# Fv designs against a bacterial DUF7674 domain-containing protein

Target sequence: MSKQQVPLDKFPSYWSELFPEFKESEEFDETNMGIPYTFLADFGRFFMDRLRKAGETDAVVKKTFTVMNEMFNDPATDPEVINLMQIELCEILASSKKGLALATKLLSGKSLEYLNMARKWLNPVNY

Starting Fv, with heavy (HC) and light (LC) chains each numbered sequentially: VH: QVQLQQSGAEVKKPGESLKISCEASGYSLTDLFIGWVRQMPGKGLEWMGIIDLYESESRYSPPFQGQVTITADRSITTAYLEWSSLKASDTAMYYCARMGPTRSSPDIDPWGQGTLVTVSS VL: DIQMTQSPDSLAVSLGERATINCESSQTSSLSDNLNIFPAWYQQKPGQPPKLLISWGSRRASGVPDRFSGSGSGTSFTLTISSLQAEDVAVYYCQQHQFMFVTFGQGTRLEIK

Modelled complex:
Amino acid sequence: MSKQQVPLDKFPSYWSELFPEFKESEEFDETNMGIPYTFLADFGRFFMDRLRKAGETDAVVKKTFTVMNEMFNDPATDPEVINLMQIELCEILASSKKGLALATKLLSGKSLEYLNMARKWLNPVNY
Amino acid sequence: QVQLQQSGAEVKKPGESLKISCEASGYSLTDLFIGWVRQMPGKGLEWMGIIDLYESESRYSPPFQGQVTITADRSITTAYLEWSSLKASDTAMYYCARMGPTRSSPDIDPWGQGTLVTVSS
Amino acid sequence: DIQMTQSPDSLAVSLGERATINCESSQTSSLSDNLNIFPAWYQQKPGQPPKLLISWGSRRASGVPDRFSGSGSGTSFTLTISSLQAEDVAVYYCQQHQFMFVTFGQGTRLEIK
Repeated sequence: MSKQQVPLDKFPSYWSELFPEFKESEEFDETNMGIPYTFLADFGRFFMDRLRKAGETDAVVKKTFTVMNEMFNDPATDPEVINLMQIELCEILASSKKGLALATKLLSGKSLEYLNMARKWLNPVNY
Repeated sequence: QVQLQQSGAEVKKPGESLKISCEASGYSLTDLFIGWVRQMPGKGLEWMGIIDLYESESRYSPPFQGQVTITADRSITTAYLEWSSLKASDTAMYYCARMGPTRSSPDIDPWGQGTLVTVSS
Repeated sequence: DIQMTQSPDSLAVSLGERATINCESSQTSSLSDNLNIFPAWYQQKPGQPPKLLISWGSRRASGVPDRFSGSGSGTSFTLTISSLQAEDVAVYYCQQHQFMFVTFGQGTRLEIK
């Protein structure tokens, strides 16, 4: 049916077909296909490596931000998938200066709201 | 395989400075987060803070904010825990451990062997 | 802030018997109301660093014997040792992650009865 209605337990299959480059990467662990949070954490590391090396010119980076905007801003997206993406994508982006800067530029609407919620919790603190 | 090697035990007096180290090997630099955990004699585990070696960014648990400094030298993949002025209450075992940035990242594994710090007059 | 409270503080169990350690989180570590995050469990023996036993609430770490299992949902979680062995004498900690902040339970000392 619609990709925006993918349930949590089917998300790894959906996402891995959307990102064939991830399936071929060192970060991909097939045994995590049954654990959506660990699966997307693996993708997050793969995605951040590309973001840090090539930024928004990388095709995986562009596509990830596009899909984040589509899914976070679609009210039909499964709330469980919204939580998954908030935790595994917004948190890792907010933990990186380059990631946060690029995500702030490219995310909009609900996507940007979720990113900013992650920022509140990951405030770097030095004396 | 990731390994963490900590500097040796320290015996210090109150008011002295100290910097202990945690050297990491066998991993990717871009995914290296090192946390510090204090264990006072006979007590439980206390999270102190974390450093992202790639971003060179530190974050602290509130009780430790302003009490210690966590730094790194990513050219030798080493994290540090520093005191500008030790107190007797800093006497504890200090562990470093590899940590992930999110709630679903690998839990705290591996751990360093620990550095015993004794501060007495 | 998330608090992790373990019970009991100490526990004595006969060899070969079941040991049960509970951990209660003051709330889920979630950006929304519809997510439960399962804690990790650690074993610490005297003079040693902590050792990861269980991740993601129920996933045993490499080399951890089958007698260790984790379970629970919501804010209430349990570590079970199905048949206590002498080498299981240790302090056990539950732990939860939230935006790179870690919270440990206060620990449960397990002894042979």

All structures and shifts in binding described here were computed, and none was measured.

## 1. HC F33W

HC F33W raised computed binding and became the incumbent. In CDR-H1, HC Phe33 had made no lasting contact, whereas the larger indole reached target Ser95. HC Thr102 also settled against target Ile92. The closer fit probably outweighed a lost hydrogen bond from HC Arg59 to the backbone of target Leu122.

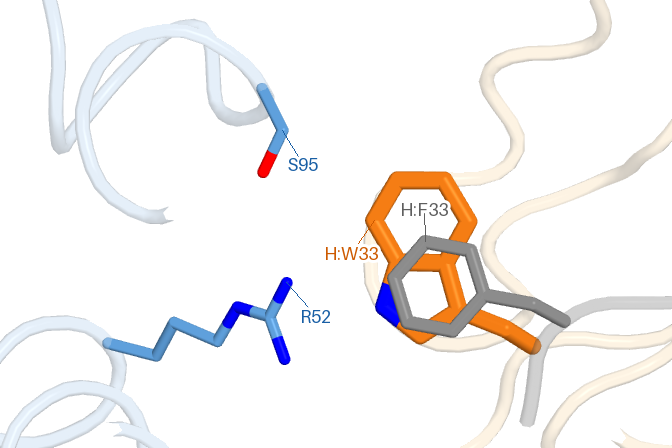
HC F33W near target Arg52 and Ser95, with the old side chain gray, the new one orange and target residues blue. Dashes in these pictures mark polar contacts in a single prediction; the description keeps to bonds found in a majority of the models.

## 2. HC Y54R + E55F + S105T

HC Y54R + E55F + S105T came out far behind in the prediction and was dropped. The mutant could not be placed reliably, leaving only the old contacts as evidence. HC Tyr54 had rested on target Arg52, while HC Glu55 formed a salt bridge with that arginine and hydrogen-bonded to target Ser96 and the Lys97 backbone. Removing an acid and adding a base probably suited this positive patch poorly. HC Ser105 had only grazed target Ala41.

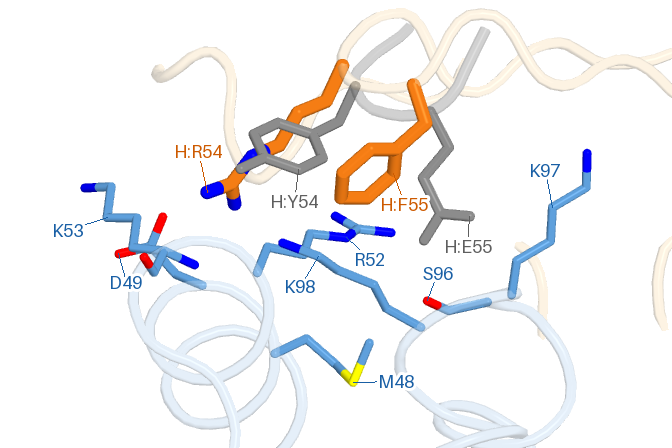
HC Y54R + E55F, overlaid on the earlier pose, near target Arg52, Ser96 and Lys97.

## 3. HC P101S + LC R59Y

HC P101S + LC R59Y gave a predicted loss and was discarded, with no dependable docking. HC Pro101 had lain against target Ile92, and LC Arg59 had touched target Ile35 and hydrogen-bonded to Thr38. Serine offers less nonpolar surface and tyrosine lacks arginine's charge, so either could have been responsible.

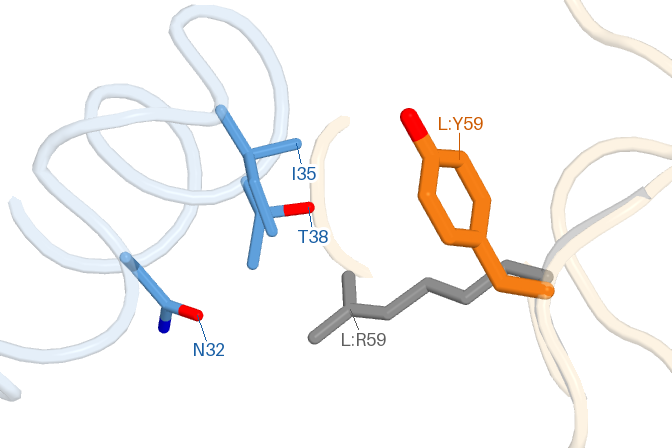
LC R59Y, overlaid on the earlier pose, near target Asn32, Ile35 and Thr38.

## 4. HC E55R + S105T

With HC E55R + S105T, computed binding went down and the incumbent stood. The mutant's placement was uncertain, but reversing the charge between target Arg52 and Lys97 seemed a likelier cause than adding a methyl group at the peripheral HC position 105.

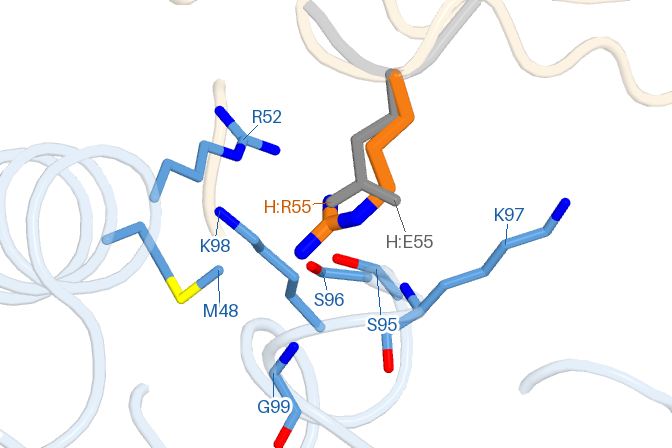
HC E55R, overlaid on the earlier pose, near target Arg52, Ser96 and Lys97.

## 5. HC R59S

HC R59S came out behind in the prediction and was not kept. This CDR-H2 arginine had no stable target contact in the incumbent, and the mutant yielded no trustworthy complex, so the contacts left the loss unexplained.

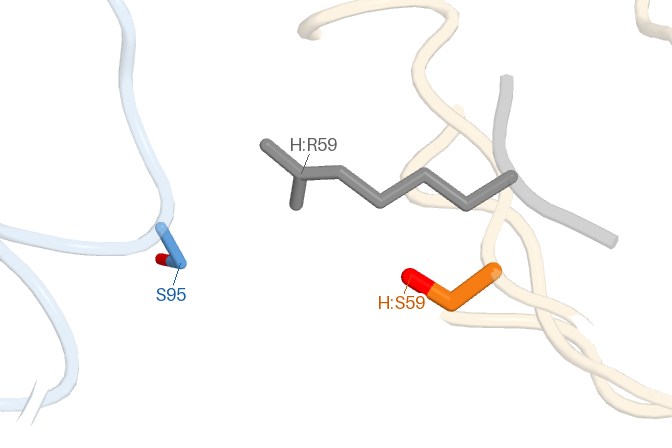
HC R59S near target Ser95.

## 6. HC D31N + LC L31F

HC D31N + LC L31F produced a predicted gain and took over as the incumbent. HC Asn31 kept the aspartate's contact with target Arg45 and added a hydrogen bond to target Glu27, which an acid would tend to repel. In CDR-L1, LC Leu31 had been unengaged, but the phenyl ring lay against target Ile87, Glu91 and Trp121. Both changes plausibly helped, although HC Trp33 lost its contact with target Ser95.

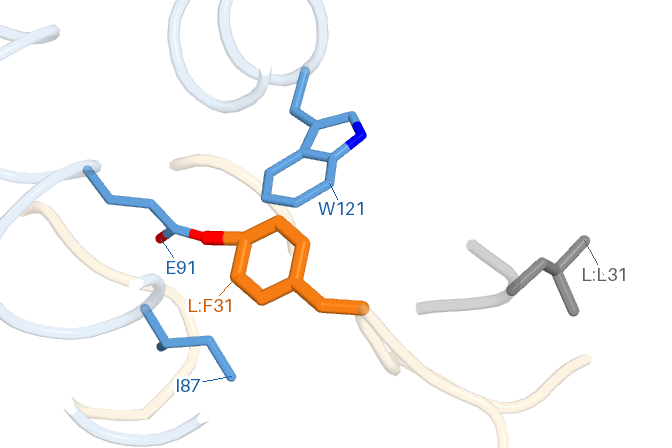
LC L31F near target Ile87, Glu91 and Trp121, with the old binder overlaid on the new pose.

## 7. HC S104V + LC R59H

HC S104V + LC R59H left computed binding about level and was not adopted. HC Val104 traded the serine's hydrogen bond to target Glu88 for packing against Tyr37, Ile87 and Glu88. LC His59 stayed on target Ile35 but lost the arginine's salt bridge to target Asp29 and hydrogen bonds to Thr31 and Asn32. The new packing may have offset the lost polar bonds.

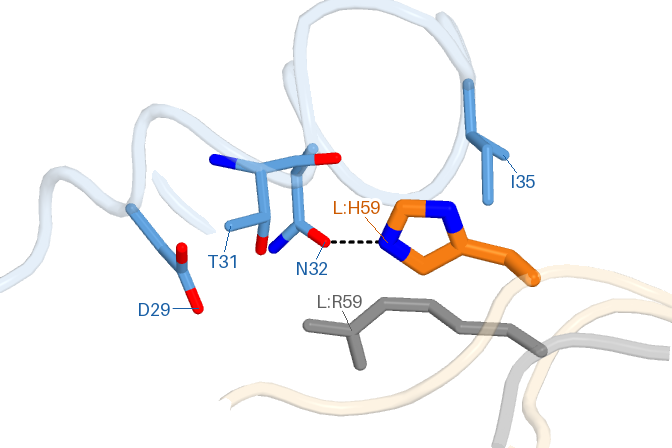
LC R59H near target Asp29, Thr31, Asn32 and Ile35.

## 8. HC T30K + LC L35Y

Computed binding fell with HC T30K + LC L35Y, and the pair was set aside. HC Thr30 had hydrogen-bonded to target Asp49 and Arg52 and nestled against Arg52 and Lys53. The lysine formed salt bridges with target Glu26, Glu27 and Asp49, but gave up the Arg52 contacts and approached the like-charged Lys53. LC Tyr35 touched target Tyr37 and Ile87, as the leucine had. The new ion pairs may not have repaid the loss of threonine's close fit.

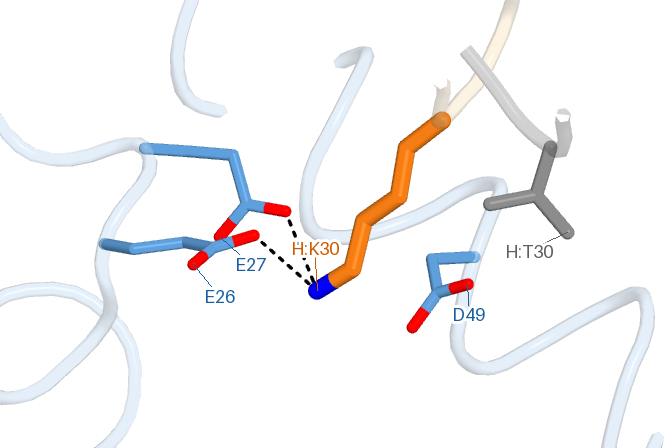
HC T30K near target Glu26, Glu27 and Asp49, with the old binder overlaid on the new pose.

## 9. HC Y54W + LC N34L

HC Y54W + LC N34L came out ahead in the prediction and replaced the incumbent. HC Trp54 remained against target Arg52, without the tyrosine's hydrogen bond to its backbone. LC Leu34 lost the asparagine's hydrogen bond to target Asn83 and only brushed Asn83 and Ile87. Nearby, HC Glu55 drew closer to target Arg52. An indole can stack well on arginine, but the contacts did not clearly account for the gain.

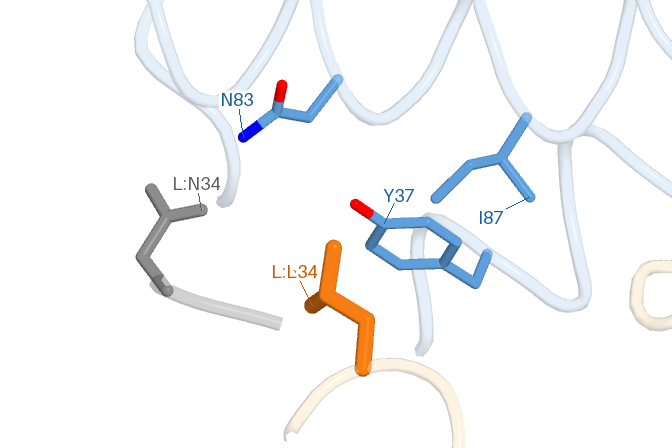
LC N34L near target Tyr37, Asn83 and Ile87, with the old binder overlaid on the new pose.

## 10. LC S30P

LC S30P made no real difference to computed binding, so the incumbent remained. Neither serine nor proline consistently touched the target, suggesting a tolerant spot in CDR-L1.

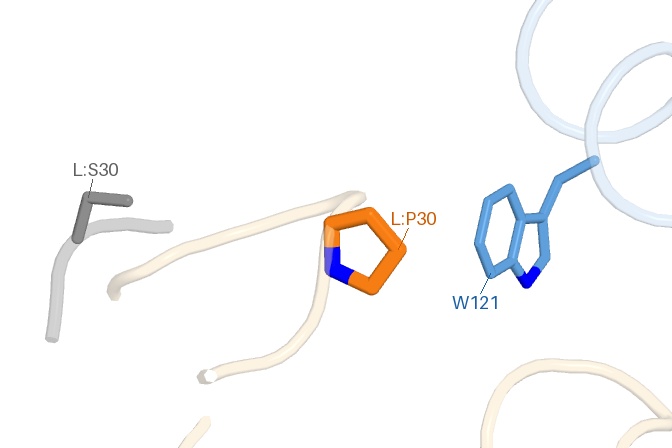
LC S30P near target Trp121, with the old binder overlaid on the new pose.

## 11. HC S28D + W33F + R103I + LC R59V

HC S28D + W33F + R103I + LC R59V brought a large predicted loss and was rejected. HC Ile103 kept contact with target Ile87 but lacked the arginine's salt bridge to Glu91 and its packing on Trp121. HC Asp28 put a negative charge beside target Glu27, HC Phe33 fell short of target Ser95, and LC Val59 lost the hydrogen bonds to target Thr31 and Asn32. The binder also shifted, and no single change could be blamed.

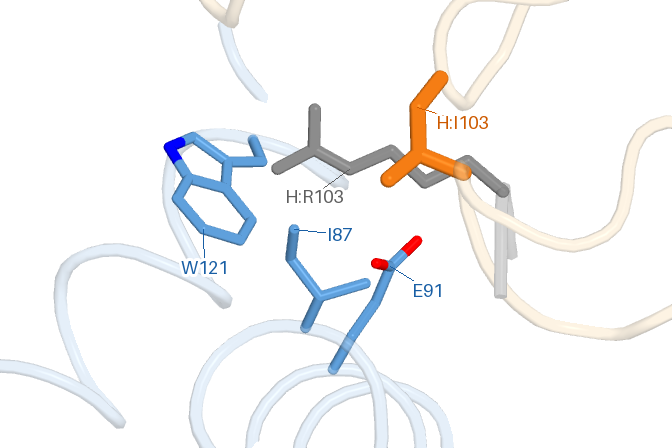
HC R103I near target Ile87, Glu91 and Trp121.

## 12. HC S28N + E57D + P101V + S105T

Computed binding went up with HC S28N + E57D + P101V + S105T, making it the incumbent. HC Val101 leaned on target Ile92, where the proline had by then only skimmed Ser95, and the neighboring HC Thr102 and Arg103 added contacts with target Glu88 and Glu91. HC Asp57 still touched target Lys97 but lost the glutamate's salt bridge, while HC Asn28 and Thr105 were marginal. A better-seated CDR-H3 was a plausible explanation, though no change was isolated.

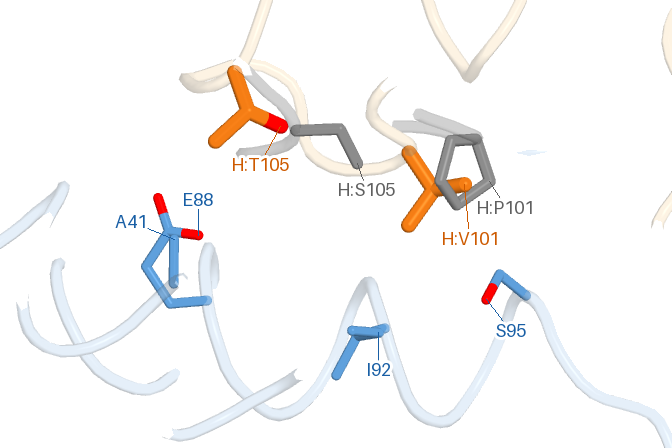
HC P101V + S105T near target Ala41, Glu88, Ile92 and Ser95.

## 13. HC E55F + LC L35Y

HC E55F + LC L35Y sent computed binding sharply down and was discarded. HC Phe55 still lay against target Arg52 and Ser96, but lost the glutamate's salt bridge and its hydrogen bonds to Ser96 and the backbone of Lys97 and Lys98. LC Tyr35 reached target Tyr37, which the leucine no longer did. Both changes had appeared in earlier losing mutants, but the missing carboxylate was the likelier cause.

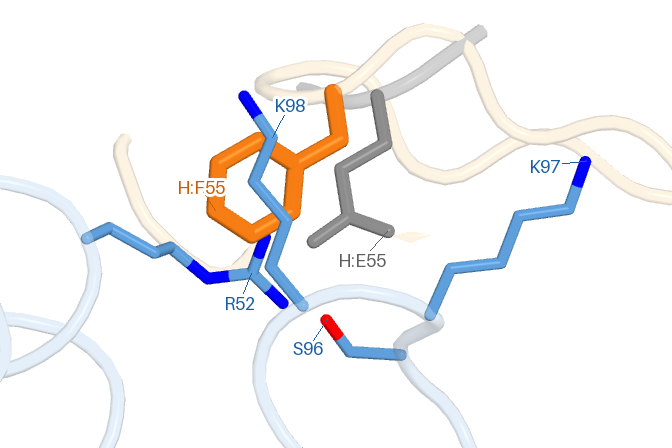
HC E55F near target Arg52, Ser96, Lys97 and Lys98.

## 14. HC Y27F + N31K + T102V + R103A

HC Y27F + N31K + T102V + R103A finished far behind the incumbent in the prediction and was dropped. HC Val102 lost the threonine's hydrogen bond to target Glu88, and HC Ala103 lost the salt bridge to target Glu91 and the packing on Ile87 and Trp121. HC Phe27 let go of target Glu26, and the binder moved. New salt bridges from HC Lys31 to target Glu26 and Glu27 apparently could not make up for the weakened CDR-H3.

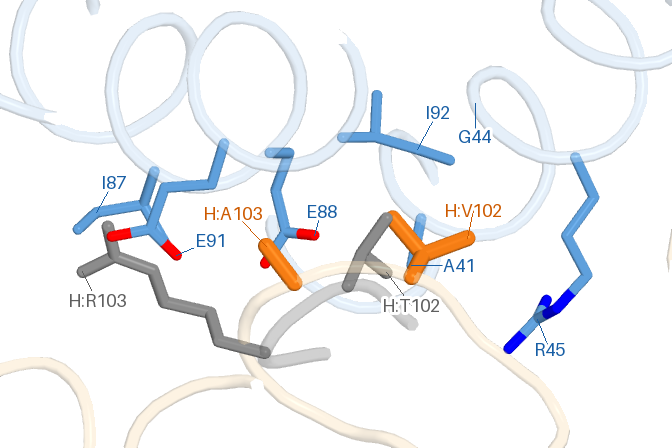
HC T102V + R103A near target Glu88, Glu91 and Ile92, with the old binder overlaid on the new pose.

## 15. LC D33T + L34N + F101L

LC D33T + L34N + F101L was roughly neutral in the prediction and was not retained. LC position 33 stayed clear of the target, LC Asn34 lost the leucine's contacts with target Asn83 and Gln86, and LC Leu101 no longer reached target Pro124. These edge contacts seemed to contribute little.

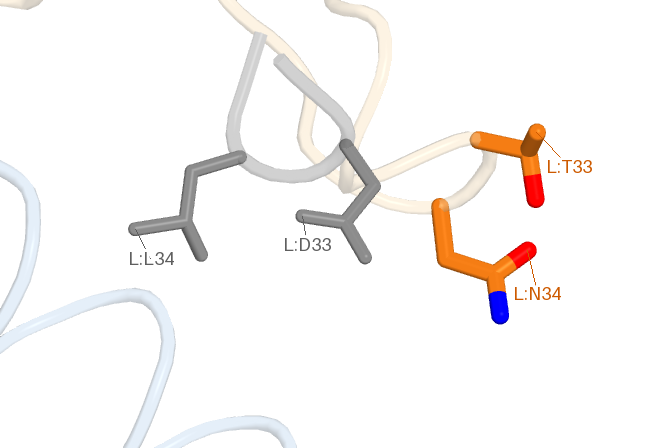
LC D33T + L34N, with the old binder overlaid on the new pose and no target residue near enough to draw.

## 16. HC D52W + R103N + S104N + LC L34W

A large predicted loss followed HC D52W + R103N + S104N + LC L34W, so the incumbent held. No reliable binding mode emerged. The changes removed the charges pairing HC Asp52 with target Arg52 and HC Arg103 with target Glu91, replaced the serine bonded to target Glu88, and added bulk near target Asn83 and Gln86. Losing salt bridges in both CDR-H2 and CDR-H3 probably mattered most.

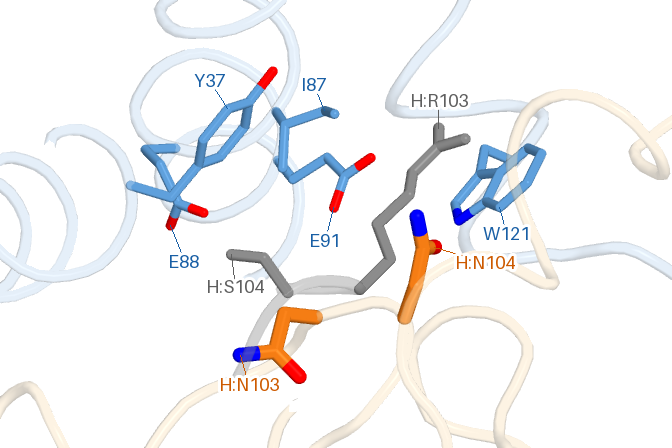
HC R103N + S104N, overlaid on the earlier pose, near target Ile87, Glu88, Glu91 and Trp121.

## 17. LC S30P + P39T + F99M

LC S30P + P39T + F99M gave a predicted gain and became the incumbent. In CDR-L3, LC Met99 kept the phenylalanine's contacts with target Trp121 and Leu122 and also reached Glu91 and Ala118, perhaps because a flexible chain fitted between these helical residues better than a ring. LC Pro30 just grazed target Trp121 and had been neutral alone, while LC position 39 made no contact before or after. Methionine was thus the likeliest contributor, though it was never tested singly.

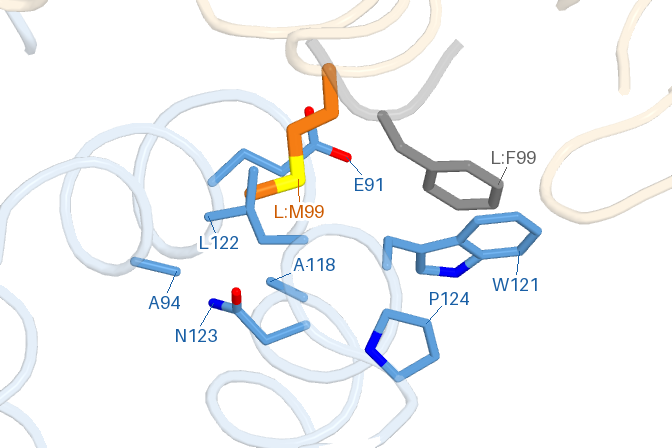
LC F99M near target Glu91, Ala118, Trp121 and Leu122.

## The final design and what the target wants

Mutant 17 was the best overall, with a confidently modelled interface and computed binding far above the start. It carried HC S28N + D31N + F33W + Y54W + E57D + P101V + S105T and LC S30P + L31F + N34L + P39T + F99M.

Final sequence: VH: QVQLQQSGAEVKKPGESLKISCEASGYNLTNLWIGWVRQMPGKGLEWMGIIDLWESDSRYSPPFQGQVTITADRSITTAYLEWSSLKASDTAMYYCARMGVTRSTPDIDPWGQGTLVTVSS VL: DIQMTQSPDSLAVSLGERATINCESSQTSPFSDLLNIFTAWYQQKPGQPPKLLISWGSRRASGVPDRFSGSGSGTSFTLTISSLQAEDVAVYYCQQHQMMFVTFGQGTRLEIK

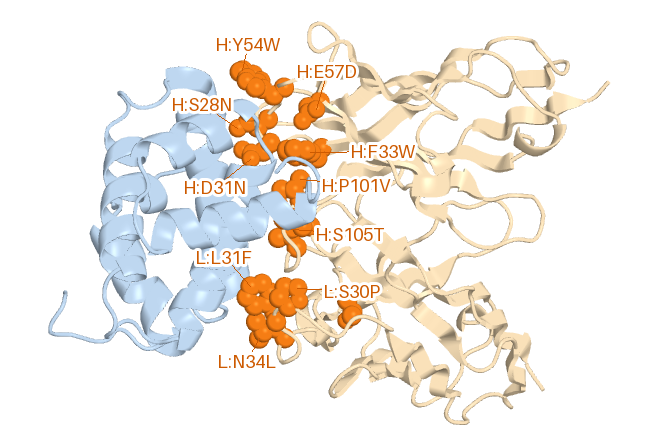
The final complex, with the target pale blue, the binder pale orange and side chains that differ from the start as orange spheres.

The predictions favored complementary charges at the main polar sites. Around target Arg52 and Ser96 to Lys98, that meant acids at HC 52 and 55, an aromatic at HC 54 and a compact hydrogen-bonding threonine at HC 30. At target Glu88 and Glu91, it meant HC Arg103 beside the hydroxyl of HC Thr102.

They also favored nonpolar packing nearby: HC Val101 on target Ile92, LC Phe31 on target Ile87, and LC Met99 on target Trp121 and Leu122. HC Trp33 helped on its own, although its contact with target Ser95 came and went. LC positions 30, 33, 34 and 101 appeared tolerant.

Every mutant that replaced HC Glu55 or Arg103 lost computed binding, though always alongside other changes. The predictions also argued against shortening HC Arg59 to serine, and against lysine at HC 30 or 31, whose new salt bridges to target Glu26 and Glu27 did not rescue either mutant.